Designing a nanobody against an IS200/IS605 transposase

The target is an IS200/IS605 family transposase from a Planctomycetota bacterium, and the sequence used may be just one domain of the protein.

Target sequence: MAHTYTRILIHMVFATIERSPLIHAELKPSLHAYMAGTVRNLGPHLYALNGVDDHCHLILDLPPKLALADFANQLKASTTKWVKKEHGADFGWQRGYGAFSMNQESLSRAVRYVETQEEHHKQTTFRDELESFVRLHGMEADPEFIDGEWKRA

The site on the target combines a strand, H45 to N50, with two helical surfaces, one spanning K28 to R40 and the other S108 to E118. The binder is a 126-residue nanobody, numbered sequentially along its chain rather than by an antibody scheme.

Starting nanobody: EVQLVESGGGLVQPGGSLRLSCAASGRTDRIYYMAWFRQAPGQEREFVAGISLLFGSTLYADSVRGRFTNSRDNSKNTLYLQMNSLRAEDTAVYYCAAADVYTGGSRHYPGIYLYWGQGTLVTVSS

In silico complex, binder last:
């Protein structure tokens, strides 16, 4: 019996294709419910899931055997298939994602940030938000990365 | 393995009051949001009121704002709905629900709630 303690808290973000406003108000609640169910089936512990019309935020605890890229790909693929089937809509996610680790002390603040996404985006765009997170985590914001297709590192 | 048990429903005259209770038991450490929904015959379940267990903030449907109040016991495992100035259109089965994820934009949607009680009937009639 393996006895392993992990606490791998991740703030993940990803956007719709070309940051198009594809997550309409009528779609959003059922999409979020489907995504939450998919995350439960894939294994991470999901604390928060929210977003606006062009992107999603997740706060989660990643199990040590699940590769982050595999999780992201499976979540995106499952949700794309579901939206197309159930709503007959042109839908897709932009390639790539942001993923930022945090400590336990930051969890409550991160959850509140994700819960209140609609209020945040009254004054800020996804681009501004992502740029801020990139800089907060000690990376330089690349205009091509921020403004265009999210390229893999 | 979260159980929710509602109580406090009954028959009341228009203008009257009732207090509903929802007792939560089991693995409640991952419950982040609790809410009341109601369903009248032939209608879909509709959101009534909710409370964040982490932040204490409340949300109310427009139809009940000012008349209904959510609150929590200090024990943290019991949610109350104080219903005042009841009207005939408040007649419904009231359900307690709990969610294991926060989402501000979808709190009114039944599909994000993983756990549900059996319901308690509220009848507002002369």
């Amino acid at each position: 019996m393996a006895h392993t303690y992990t606490r791998i808290l991740i703030h993940m973000v990803f956007a719709t294709i070309e940051r198009s406003p594809l997550i309409h108000a009528e779609l959003k609640p059922s999409l979020h419910a489907y995504m939450a169910g998919t995350v439960r089936n894939l294994g991470p512990h999901l604390y928060a899931l929210n977003g606006v019309d062009d992107h999603c935020h997740l706060i989660l605890d990643l199990p040590p055997k699940l590769a982050l890229a595999d999780f992201a790909n499976q979540l995106k693929a499952s949700t794309t298939k579901w939206v197309k089937k159930e709503h007959g809509a042109d839908f897709g996610w932009q390639r790539g994602y942001g993923a930022f680790s945090m400590n336990q002390e930051s969890l409550s603040r991160a959850v509140r940030y994700v819960e209140t996404q609609e209020e945040h985006h009254k004054q800020t765009t996804f681009r501004d938000e992502l740029e801020s997170f990139v800089r907060l985590h000690g990376m330089e914001a690349d205009p091509e990365f921020i403004d265009g297709e999210w390229k893999r590192a | 393995e979260v159980q929710l048990v509602e109580s406090g429903g009954g028959l009341v005259q228009p203008g009257g009051s009732l207090r509903l209770s929802c007792a939560a038991s089991g693995r409640t450490d991952r419950i982040y949001y609790m809410a009341w929904f109601r369903q009248a015959p032939g209608q879909e379940r509709e959101f009534v009121a909710g409370i964040s267990l982490l932040f204490g903030s409340t949300l109310y449907a427009d139809s009940v704002r000012g008349r209904f109040t959510n609150s929590r016991d200090n024990s943290k495992n019991t949610l109350y709905l104080q219903m005042n100035s009841l009207r005939a259109e408040d007649t419904a089965v009231y359900y307690c629900a709990a969610a294991d994820v926060y989402t501000g934009g979808s709190r009114h949607y039944p599909g994000i709630y993983l756990y549900w009680g059996q319901g308690t009937l509220v009848t507002v009639s002369s």

All structures and binding outcomes here come from computer models, not from measurements. Each variant is built on the best design so far, called the working design, and compared with it. Mutations are always in the nanobody, and target residues are marked as such.

1. Problem: What does T103->V do in the CDR3 loop? Solution: The variant is predicted to bind worse and is dropped. T103 hydrogen bonds to the backbone of target L49. Valine is similar in size but has no hydroxyl, and instead packs against target H32, A36 and L49. Nanobody Y32 also loses its hydrogen bond to target H45. The added nonpolar contact apparently does not repay these losses.

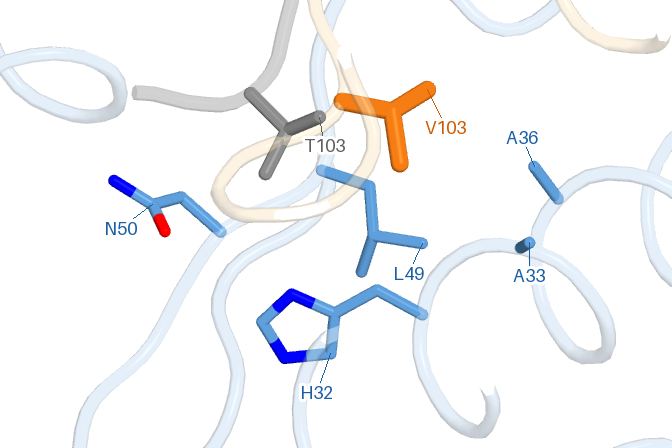
T103->V near target H32, A36 and L49, with the old side chain in gray, the new one in orange and target residues in blue. The close-ups each come from a single predicted structure, whose polar contacts are dashed; the discussion ignores those that don't recur across predictions.

2. Problem: What happens when Y32->N in CDR1 accompanies T103->V? Solution: Computed binding goes down sharply, and neither mutation is kept. Y32 hydrogen bonds to target H45 and lies against target Y47, which the shorter asparagine may struggle to reach. The model cannot place this variant reliably, however, so its contacts are unknown.

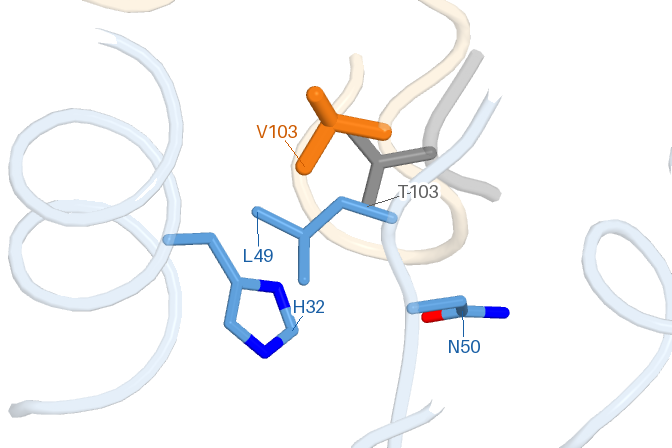
T103->V with target H32, L49 and N50.

3. Problem: How do Y102->A and I112->L change things in CDR3? Solution: The pair is predicted to stabilize the complex and enters the working design. Alanine gives up the tyrosine's contacts with target V111 and E115, but still touches target A48 and keeps the backbone hydrogen bonds to target Y47 and L49. That strand-like pairing needs no large side chain. Leucine rests on target A33, as isoleucine did. Nanobody Y33 gains contact with target E115, while R107 loses its salt bridge there and Y32 and G105 lose hydrogen bonds. The contacts do not clearly explain the gain, and neither mutation can take sole credit.

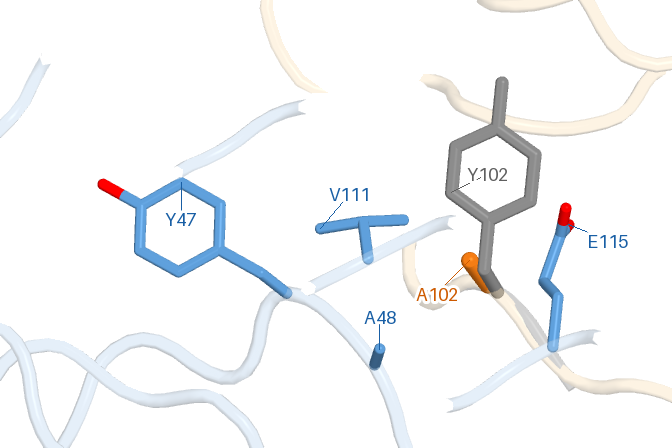
Y102->A with target Y47, A48, V111 and E115.

4. Problem: What is the effect of T103->E? Solution: It is predicted to destabilize the complex and is set aside. In the working design's model, T103 only grazes the target. E103 takes up backbone hydrogen bonds with target Y47 and L49 and touches target V111, suggesting a shifted loop. Its negative charge ends up near target E115, a plausible source of repulsion, and nanobody Y33 loses hold of that same residue.

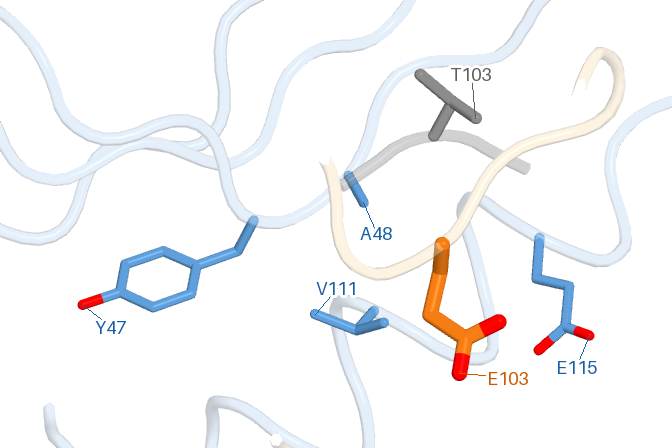
T103->E with target Y47, A48, V111 and E115, the old binder laid onto the new pose.

5. Problem: How does Y33->F fare in CDR1? Solution: Computed binding stays about level, so tyrosine remains. Y33 touches target E115 and hydrogen bonds to it, whereas phenylalanine, lacking the hydroxyl, makes no lasting contact with the target. That bond seems to add little overall.

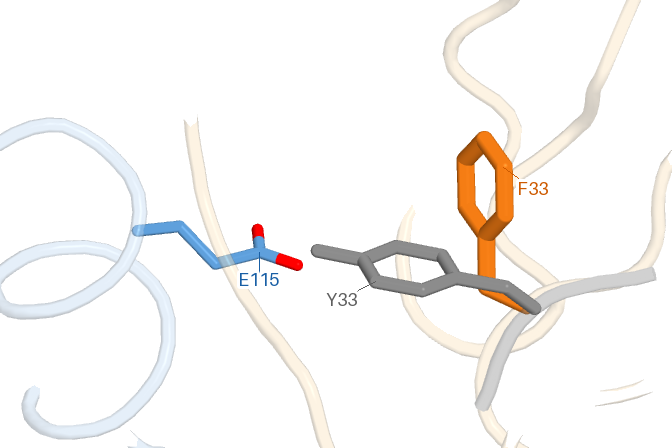
Y33->F with target E115.

6. Problem: What comes of combining A102->K and L114->Y in CDR3? Solution: The variant is predicted to bind much worse and is discarded. A102 pairs with the target strand, and L114 lies against target R40. Both replacements are bulkier, and lysine adds a charge, so either could disturb the fit. With no dependable model of the complex, the cause stays open.

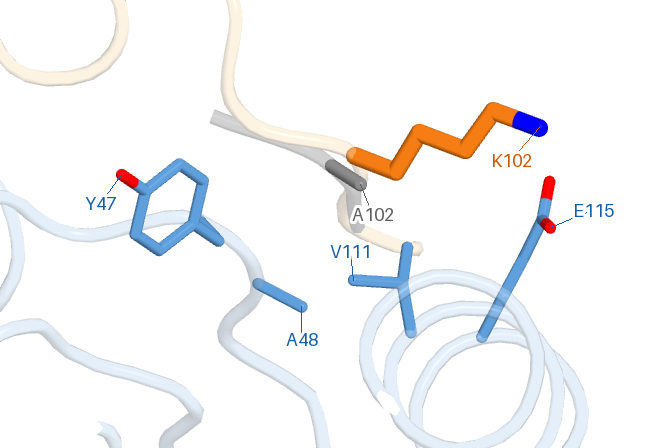
A102->K with target Y47, A48, V111 and E115.

7. Problem: What does V101->D do in CDR3? Solution: Computed binding drops steeply, and valine stays. V101 nestles against target L46 and A48, both nonpolar. The variant has no trustworthy placement, but a likely explanation is that aspartate would have to shed water here without gaining a good partner for its charge.

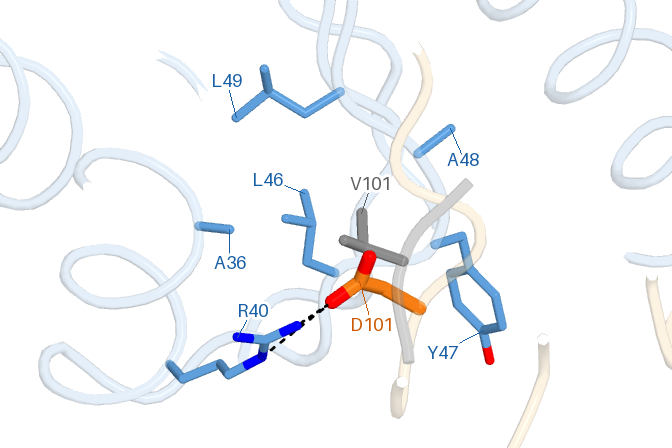
V101->D with target A36, R40 and the strand from L46 to L49.

8. Problem: How does the complex respond to Y109->F with G111->I in CDR3? Solution: Together they are predicted to destabilize it greatly, and both are left behind. Y109 covers target P29, S30 and A33, while G111 just brushes target A33. Phenylalanine removes a hydroxyl, and isoleucine adds bulk where glycine allows a flexible backbone. No reliable structure emerges to show which matters.

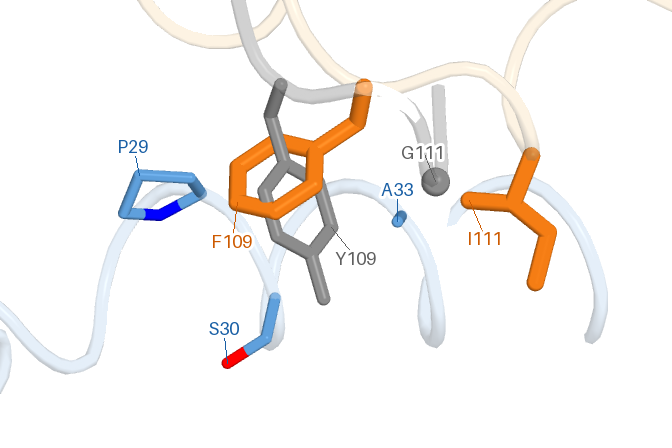
Y109->F and G111->I with target P29, S30 and A33.

9. Problem: What follows from S106->D plus L114->M in CDR3? Solution: The variant is predicted to bind far worse and is not kept. Aspartate still touches target P29 but loses serine's hydrogen bond to target H32. Methionine lies against target R40 as leucine does. The visible loss is at position 106, although the paired test cannot isolate it.

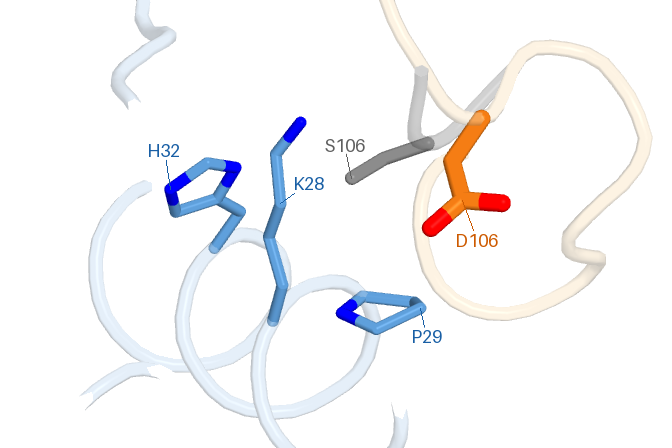
S106->D with target K28, P29 and H32.

10. Problem: How does L112->K affect binding? Solution: Computed binding goes down a long way, so leucine is retained. L112 sits on the methyl group of target A33, as isoleucine did earlier. Lysine's charge probably suits this nonpolar spot poorly, though the variant's position on the target is too uncertain to confirm that.

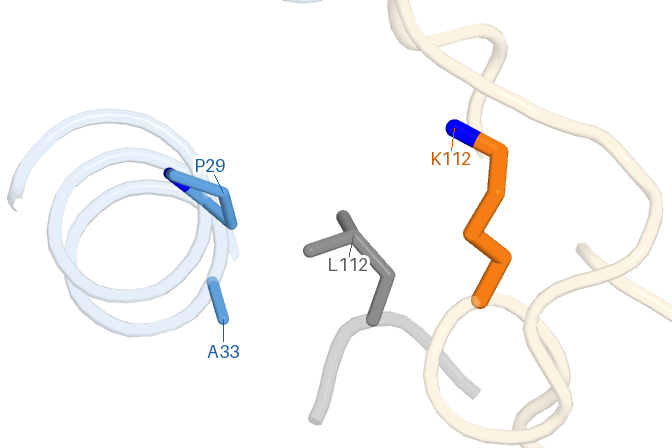
L112->K with target P29 and A33.

11. Problem: What does D100->T change in CDR3? Solution: The variant is predicted to bind about as well, and the working design keeps aspartate. D100 forms a salt bridge with target R40, while threonine only skims target L46 and Y47. The bridge appears dispensable, perhaps because water competes for both charges.

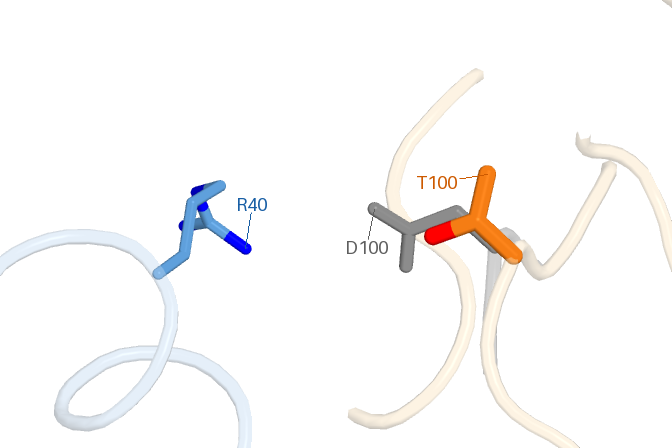
D100->T with target R40.

12. Problem: What happens with S52->G and L54->D in CDR2? Solution: Computed binding is essentially unchanged, and neither mutation is adopted. S52 makes glancing contact with target E115, and L54 touches target V111. Neither replacement holds a steady contact, suggesting that these two positions contribute little.

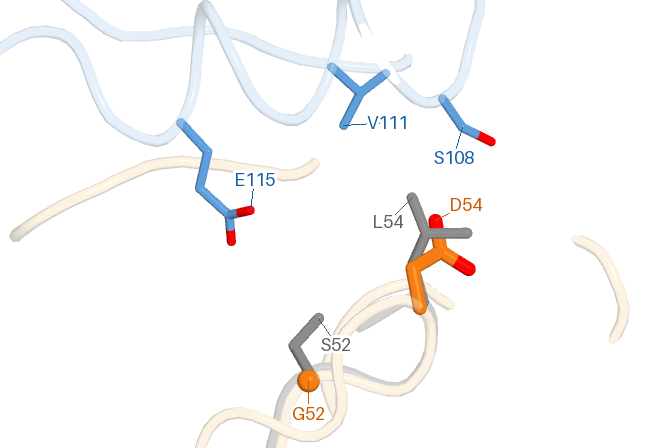
S52->G and L54->D with target S108, V111 and E115.

13. Problem: What about T103->H? Solution: The variant is predicted to bind worse, and threonine stays. Where T103 makes only light contact in the working design, histidine packs against target L49 and hydrogen bonds to its backbone. Nearby, however, nanobody S106 loses its hydrogen bond to target H32. The larger ring may gain its own contacts at the expense of the surrounding loop.

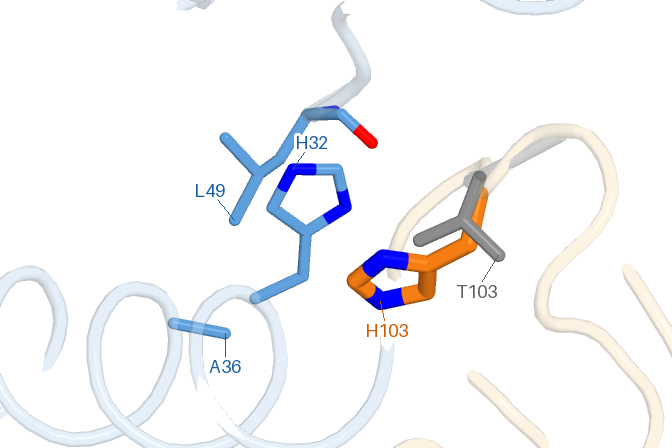
T103->H with target H32, A36 and L49.

14. Problem: What does Y32->K do in CDR1? Solution: It is predicted to stabilize the complex and joins the working design. Lysine lies against target Y47 as tyrosine did, while nanobody R30 loses a hydrogen bond to target H45. A long, positively charged side chain can pair well with an aromatic ring, but the contacts alone do not account for the improvement.

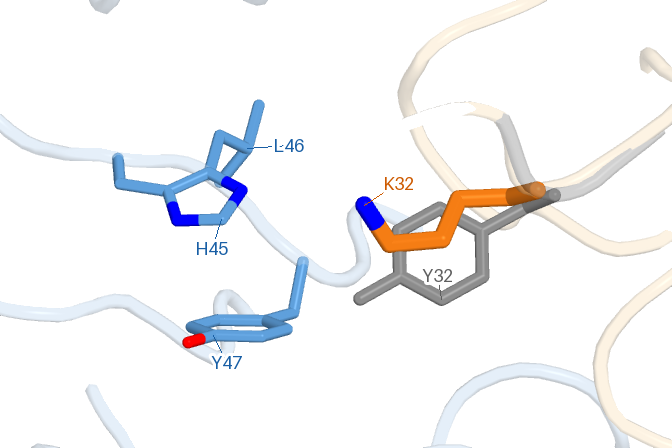
Y32->K with target H45, L46 and Y47.

15. Problem: How does T103->M fare? Solution: Computed binding falls heavily, and the mutation is dropped. In the current working design, T103 hydrogen bonds to the backbone of target L49. Methionine trades that bond for packing against target H32 and L49, and nanobody K32 loses contact with target Y47. Alongside valine, glutamate and histidine, this suggests the position needs a side chain that is both small and polar.

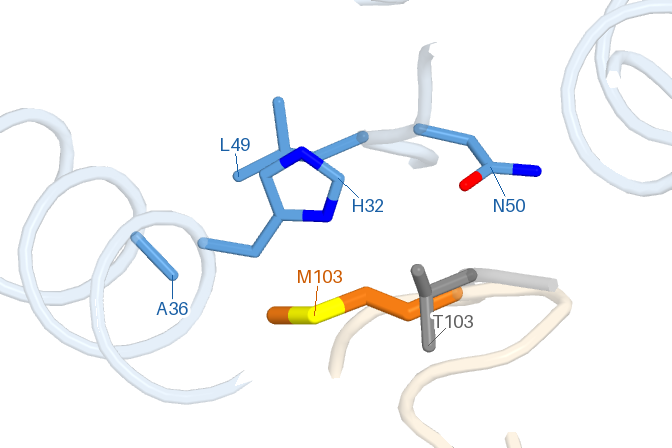
T103->M with target H32, A36, L49 and N50.

16. Problem: What is the effect of Y109->V? Solution: The variant is predicted to bind much worse, so tyrosine stays. Its ring spans target P29, S30 and A33, whereas valine reaches only the proline. Nanobody H108 picks up a contact with that proline too, but this apparently cannot replace the broad coverage of the helix.

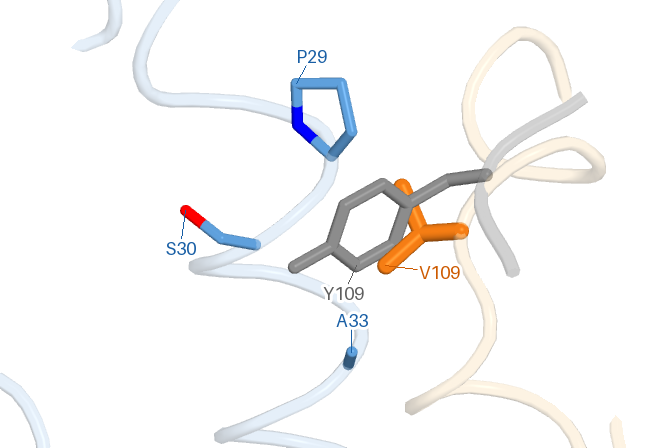
Y109->V with target P29, S30 and A33.

17. Problem: What does G105->T do in CDR3? Solution: Computed binding goes up, and the mutation is carried forward. Glycine offers only a backbone hydrogen bond to target E118. Threonine preserves it, packs against that glutamate and adds hydrogen bonds to both target K28 and E118. A hydroxyl can donate and accept, which probably suits these oppositely charged partners. Nanobody S106 also gains packing against target H32.

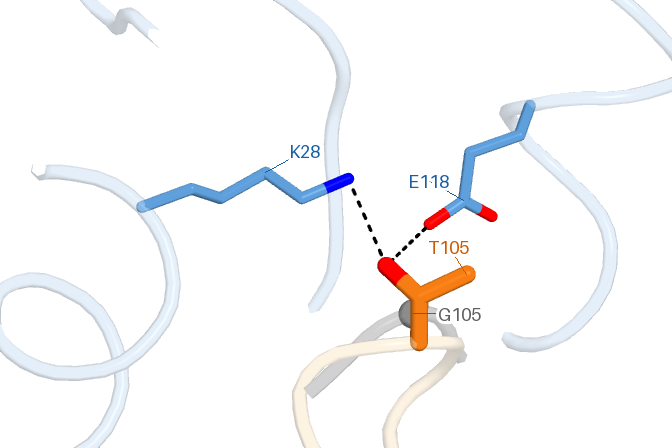
G105->T with target K28 and E118.

The best design overall carries Y32->K, Y102->A, G105->T and I112->L. It is predicted to bind far better than the starting nanobody, and its interface is modeled with confidence.

Final nanobody: EVQLVESGGGLVQPGGSLRLSCAASGRTDRIKYMAWFRQAPGQEREFVAGISLLFGSTLYADSVRGRFTNSRDNSKNTLYLQMNSLRAEDTAVYYCAAADVATGTSRHYPGLYLYWGQGTLVTVSS

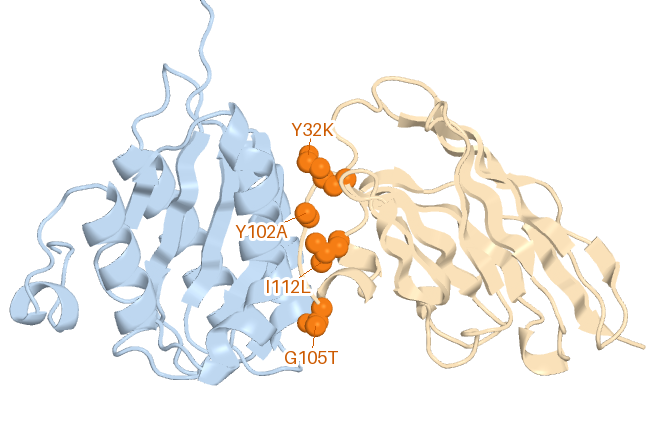
The whole final complex, with the target in pale blue, the nanobody in pale orange and side chains that differ from the start as orange spheres.

The predictions favor a binder whose CDR3 follows the target strand. That means nonpolar valine at 101 against target L46 and A48, backbone pairing from 102 to target Y47 and L49, for which alanine suffices, and small, polar threonine at 103. Along the helices, they favor hydroxyls at 105, between target K28 and E118, and probably at 106, beside target H32. They also favor a broad tyrosine at 109 over target P29, S30 and A33, and an aliphatic residue at 112 on target A33.

Outside CDR3, lysine at 32 is preferred to tyrosine against target Y47. Nanobody F55 covers target V111, R112 and E115, though its importance is untested. The D100 salt bridge, the Y33 hydroxyl and the side chains at 52 and 54 appear to matter little. The models argue against aspartate at 101, lysine at 112, a small side chain at 109, and a larger or purely nonpolar one at 103.